User: Which surface of the target, a thioesterase from Pseudomonadota, does this 88-residue minibinder cover?

Target: MKFSLPQKKVFLHSSNITVNWGDMDALGHVNNTMYFRYMETARVNWLNSLGIKLGENNQSFIIVNAFCEFLAPLTYPQTLEIKTFISKMGNTSIDISHDLEIEDQDQKPNLIANGFVTCVWFDFKENKSASLPTVLTDLFRNLK

Starting binder: RDLRLAAYRSGNAVTEELYDGDDVLFQMRLESDGGRFRLAEAEPVRDFDDDPVRILDFAASGDSAYAELEADGRIAGMLINAAWALRR

In silico complex, binder last:
């Protein structure tokens, strides 16, 4: 079964993330794989804001797939604003998208990357997917 | 363009596809071989002359694979994790 990137998405959370000096490679730019780590941090920050503790009761999100379009390079000491959106929720899975932005001196946000990830709630003790935490299902009931 | 990502499982293989509209730009398929994943297929769509997809980087480790792609001056990364598919 195929799906498209979201035509409709609902804003969830915004995180500010600082690029660290050590995130850059020898060419003086943040390695593109680091963008996925920044997006993961934004998701963790969002989940923390809901009181969801990853790893508690041997359960956490795992990534099934992810995508990121790299629109502009990053360098230290830039600060990202990462906006987190939801586009779809299943019984055990959630589709999340991210806009990665840097605000220039003109106060105009520059989109420097956009991303998408499908996450599955996983029980590591039972080694299988599990129903999403009720905090999430209650939250998204109002988004229908 | 309207980029889309799809991933699906068929037996011991996991496939991830990048679309522009209804056109597949790139496909990556991982197959389990004795408990290790290997790239079985990675190709741009051959009939997509206007915007050929070029592989800039590729890595596979354990149950995950990553491809970095370029099309029409746009650079994108695709990641797939097959661990959930193999444990069933």
């Amino acid at each position: 079964m195929k799906f498209s990137l979201p035509q409709k998405k609902v804003f969830l959370h915004s995180s500010n993330i600082t690029v660290n000096w050590g995130d850059m490679d020898a060419l003086g730019h943040v390695n593109n794989t680091m963008y996925f780590r920044y997006m993961e941090t934004a998701r963790v920050n969002w989940l923390n804001s809901l009181g969801i503790k990853l790893g508690e009761n041997n359960q956490s999100f795992i990534i099934v797939n992810a995508f990121c379009e790299f629109l502009a390079p990053l360098t230290y000491p830039q600060t990202l604003e990462i906006k987190t959106f939801i586009s779809k929720m299943g019984n055990t899975s959630i589709d999340i998208s991210h806009d990665l932005e840097i605000e220039d001196q003109d106060q105009k946000p520059n989109l420097i990357a956009n991303g998408f990830v499908t996450c599955v709630w996983f029980d590591f003790k039972e080694n299988k997917s599990a129903s999403l935490p009720t905090v999430l299902t209650d939250l998204f009931r109002n988004l229908k | 363009r309207d980029l889309r990502l799809a991933a699906y499982r068929s037996g011991n293989a996991v496939t991830e596809e990048l679309y522009d509209g209804d056109d597949v730009l790139f496909q990556m398929r991982l197959e389990s071989d004795g408990g290790r994943f290997r790239l079985a297929e990675a190709e741009p769509v051959r009939d997509f002359d206007d915007d050929p997809v070029r592989i800039l980087d590729f890595a596979a480790s354990g149950d995950s694979a990553y491809a970095e792609l370029e099309a029409d001056g746009r650079i994108a990364g695709m990641l797939i994790n097959a661990a959930w598919a193999l444990r069933r």

Reply: It covers the target's strand from I62 to F70, nearby helix residues N32, T33 and F36, the N-terminus and a patch around N127. Every structure and binding outcome here is computed, not measured.

User: The starting binder is the first parent. Its Y66 packs on target T33 and F36, and R74 forms a salt bridge with E69. What about Y to T at position 66 and R to E at 74?

Reply: The mutant comes out behind in the prediction, with no reliable pose. Threonine may be too short, and glutamate may repel target E69.

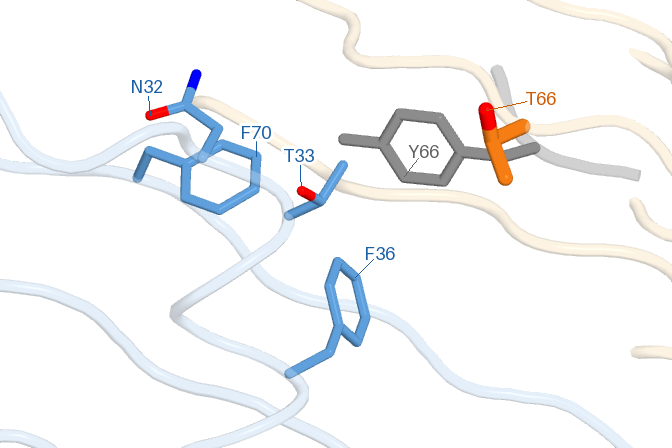
Y to T at 66, overlaid on the parent's pose near target T33 and F36, with old side chains gray, new orange and target blue. These views use one predicted model apiece and draw its polar contacts as dashes; the text follows the consensus of the predictions, so the two can differ.

User: Next are E to P at 68, G to P at 77 and R to H at 87. The old residues hydrogen-bond to target N32, the C68 backbone and N127, respectively.

Reply: These are predicted to destabilize the complex greatly, leaving the pose uncertain. Proline lacks a backbone NH, so it probably disrupts strand pairing.

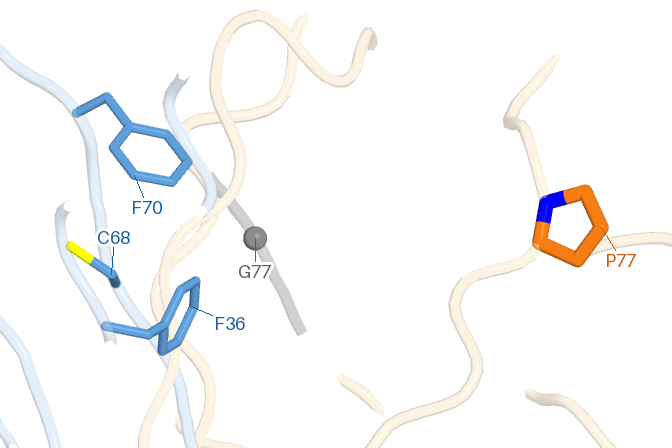
G to P at 77, overlaid on the parent's pose near target F36, C68 and F70.

User: What of A to Q at 7, E to M at 16 and A to G at 76? The first two graze target N65, while A76 packs on F67.

Reply: The prediction hardly changes. The pose shifts and binder L3, L18 and G76 no longer pack on F67, so the contacts don't explain the tie.

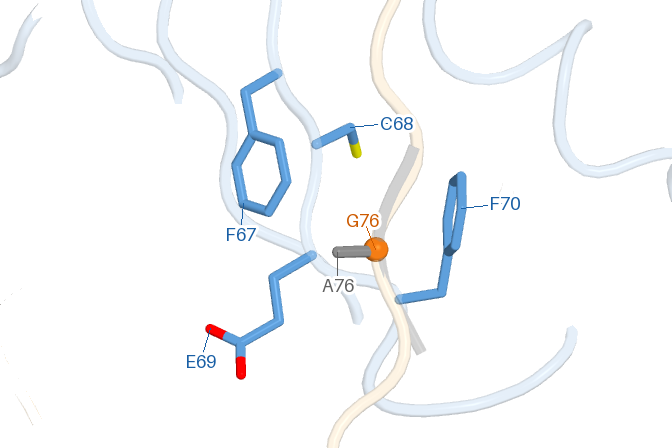
A to G at 76, beside target F67 through F70.

User: Binder L18 and A76 rest on target F67, and Y19 hydrogen-bonds to K2. Suppose we change L to R at 18, Y to W at 19 and A to D at 76?

Reply: That falls behind in the prediction, without a dependable pose. Charges plausibly suit the hydrophobic F67 patch poorly.

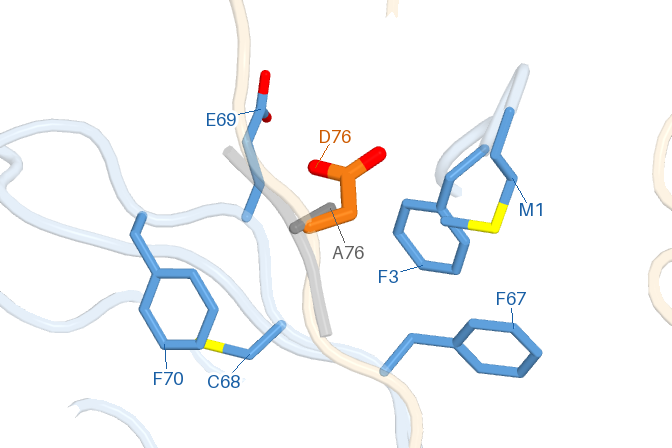
A to D at 76, near target F3, F67 and E69.

User: And R to Y at 4, E to K at 17 and R to K at 87? The originals pack on target S4, brush K2 and hydrogen-bond to N127, respectively.

Reply: Predicted stability is about level. Binder Y4 still meets S4, K17 makes no lasting contact and K87 only skims N127, suggesting that hydrogen bond is dispensable.

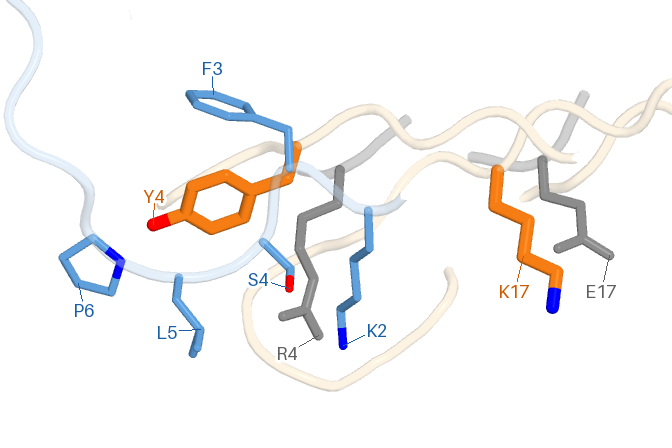
R to Y at 4 and E to K at 17, near target K2 and S4.

User: How about L to M at 18, which lies on target F67, and G to D at 77, which pairs with C68?

Reply: The pair is predicted to destabilize the complex, and no clear pose emerges. Aspartate might bury a charge beside target F36 and F70.

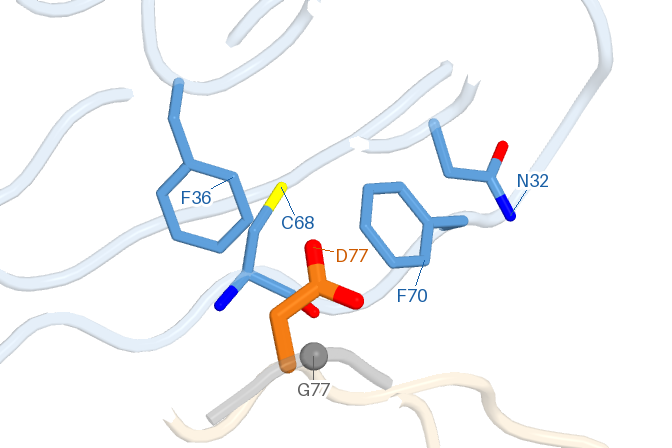
G to D at 77, overlaid on the parent's pose near target F36, C68 and F70.

User: Binder A6 contacts target K2, and W84 covers I62 and V64. What follows from A to E at 6 and W to A at 84?

Reply: This mutant comes out ahead in the prediction and becomes the parent. Binder E6 touches K2 and F3, A84 keeps both contacts, and I80 now packs on N65. Glutamate may complement the lysine, or alanine may fit more easily.

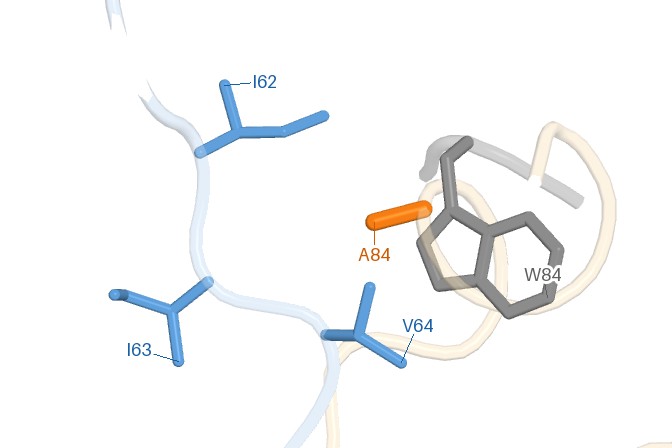
W to A at 84, against target I62 and V64.

User: Now take E to Q at 16, which grazes target N65 and A66, and E to L at 68, which hydrogen-bonds to N32.

Reply: The prediction is roughly even, so the parent stays. Binder Q16 hydrogen-bonds to N65 while L68 swaps N32 for F70, perhaps balancing gains and losses.

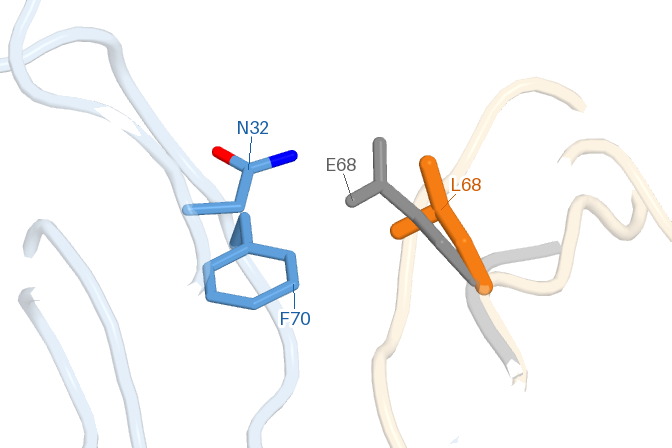
E to L at 68, near target N32 and F70.

User: What about Y to I at 66, E to A at 68 and A to R at 85? The first two hold target T33, F36 and N32, while A85 brushes V64.

Reply: They come out far behind in the prediction, with no trustworthy placement. Shortening both helix-facing side chains probably removes support, though arginine could also interfere.

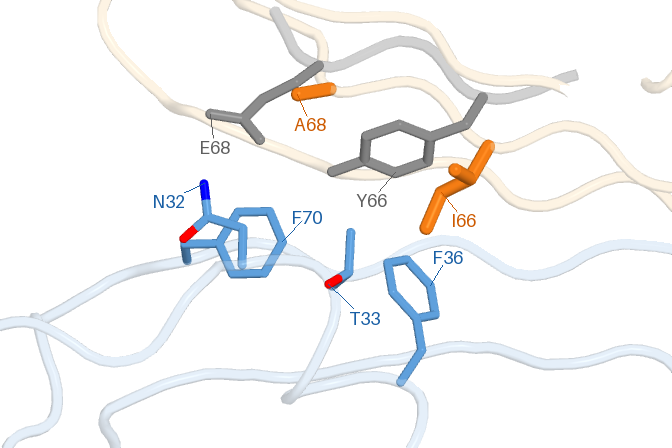
Y to I at 66 and E to A at 68, near target N32, T33 and F36.

User: Binder L18 sits on target F67, and G77 pairs with C68. What if L goes to Q at 18 and G to L at 77?

Reply: Predicted stability drops. Binder Q18 leaves F67, and L77 keeps the pairing while reaching F36 and F70. The pose shifts and binder Y66 loses its contacts, possibly crowded out by leucine.

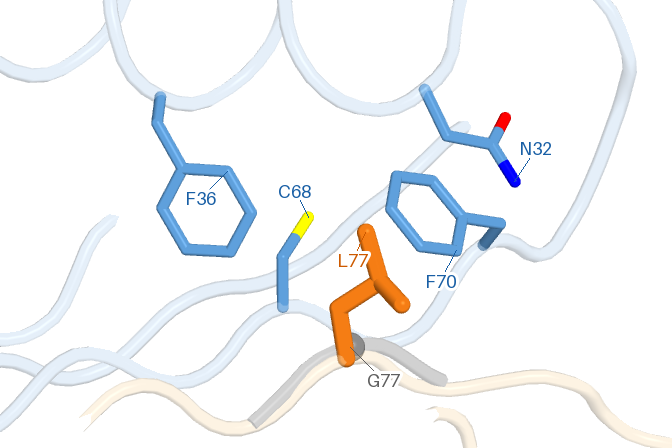
G to L at 77, near target F36, C68 and F70.

User: And E to D at 16 with I to P at 80? The first skims target N65, and the second packs on it.

Reply: A large destabilization is predicted, with the pose unresolved. Proline likely distorts the binder's pairing strand.

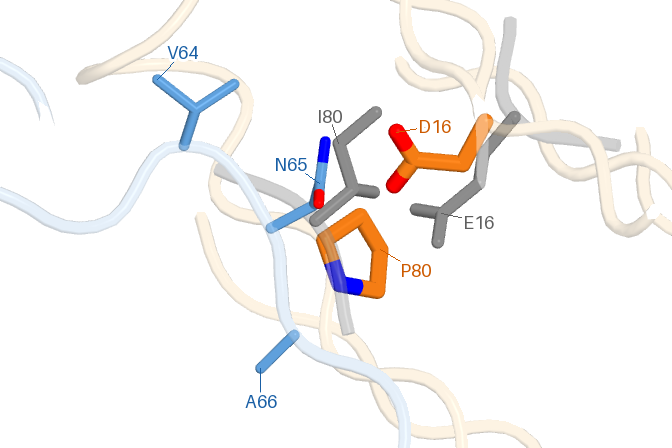
I to P at 80 and E to D at 16, near target V64, N65 and A66.

User: Binder A7 lightly touches target M1, F3 and N65, and L79 pairs with the A66 backbone. How do A to I at 7 and L to I at 79 fare?

Reply: They are predicted to stabilize the complex and are carried forward. Binder I7 packs on V64 and N65, and I79 adds packing on F36 and A66. Binder E16 gains a hydrogen bond to N65, though I80 loses that residue. Isoleucine favors strands and may fill both spaces better.

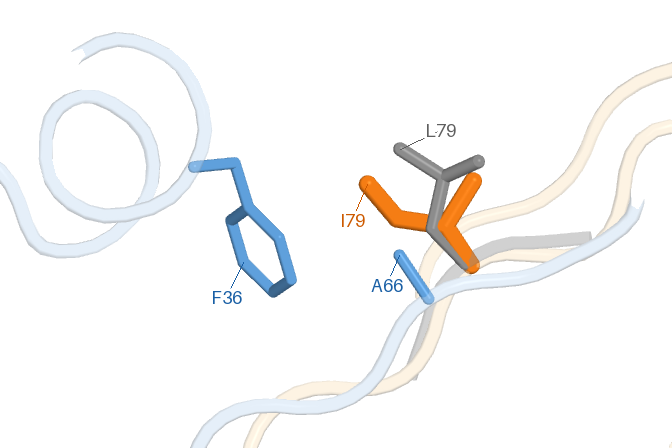
L to I at 79, against target F36 and A66.

User: Consider E to S at 16, Y to W at 66 and G to M at 77. These currently engage target N65, T33 with F36, and C68, respectively.

Reply: In the prediction, this lands far behind. Binder S16 loses its hydrogen bond and W66 has no steady partner, while M77 packs on F36 and F70. Bulk at 77 may again compete with position 66.

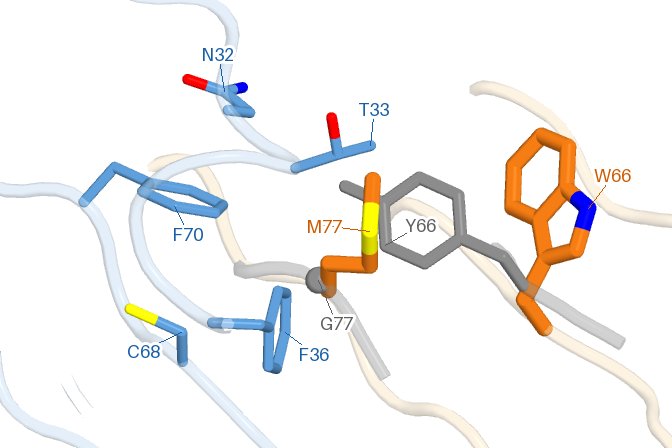
G to M at 77 and Y to W at 66, near target T33, F36 and F70.

User: What about E to V at 16, which hydrogen-bonds to target N65, and A to Q at 76, which touches F67?

Reply: The predicted complex is much less stable. Binder Q76 keeps F67 and hydrogen-bonds to E69, but V16 loses N65 and I79 stops packing on A66. Those losses may outweigh the new bond.

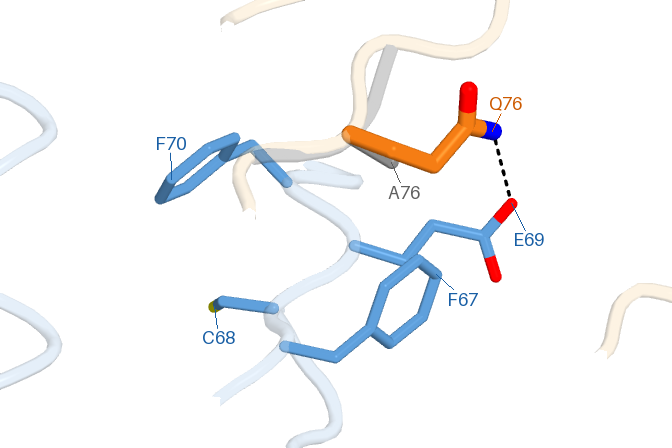
A to Q at 76, beside target F67 and E69.

User: Binder L5 and L18 both pack on target F67. What happens with L to F at 5 and L to Y at 18?

Reply: The mutant comes out far behind in the prediction. Neither ring holds a target contact, and binder E16's bond to N65 disappears. The rings may be too large here.

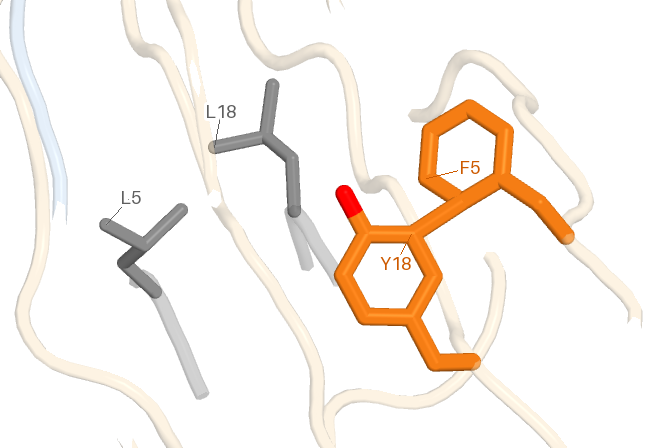
L to F at 5 and L to Y at 18, with the old binder overlaid on the new pose and no target residue close enough to draw.

User: Next come E to Q at 16, D to R at 57 and A to F at 76. Binder E16 bonds to target N65, D57 has no steady partner, and A76 touches F67.

Reply: Together they come out ahead in the prediction, giving a new parent. Binder Q16 retains its bond, R57 hydrogen-bonds to N31, and F76 spans F67 and E69, while L3 leaves F67. Aromatic packing and the added bond may both help.

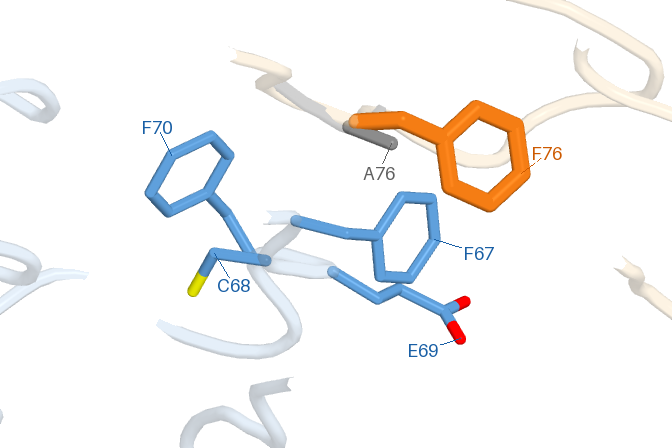
A to F at 76, against target F67 and E69.

User: And R to S at 4, which contacts target S4, with G to P at 11, in a loop without steady target contacts?

Reply: Predicted stability is essentially unchanged, so the parent stands. The new serine still meets target S4 and binder P11 remains free, suggesting both positions are tolerant.

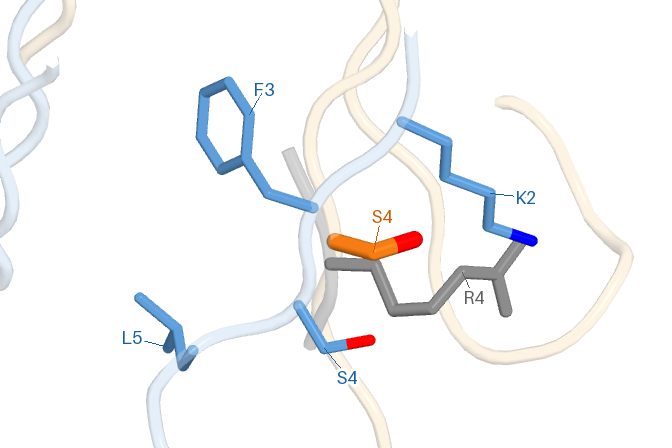
R to S at 4, near target K2 through L5.

User: Which design is best overall, and what does this target want?

Reply: That parent, which comes out far ahead of the start in the prediction, with a confidently modelled interface. It carries E6, I7, Q16, R57, F76, I79 and A84: RDLRLEIYRSGNAVTQELYDGDDVLFQMRLESDGGRFRLAEAEPVRDFDDDPVRILRFAASGDSAYAELEADGRIFGMIINAAAALRR

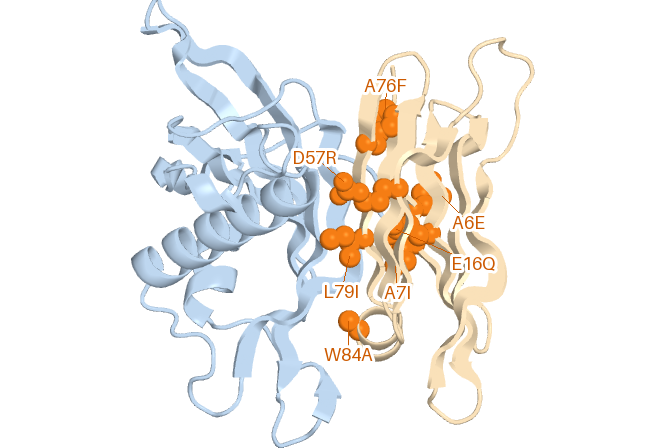
The final complex, with the target pale blue, the binder pale orange and changed side chains as orange spheres.

The predictions favor a binder strand whose positions 75, 77, 79 and 81 pair with the backbone of target F70, C68, A66 and V64. Around target F67, they favor leucines at binder 5 and 18 and phenylalanine at 76. Binder Y66 and I79 cover F36, I7 packs near N65, and alanine suffices at 84. Around this core, they favor glutamate or glutamine at 16 for N65, R74 for E69, E6 for K2 and R57 for N31.

They disfavor proline in the pairing strand, replacing binder G77 or Y66, and charges against target F67. Since every mutant combines mutations, each single-position preference remains an inference.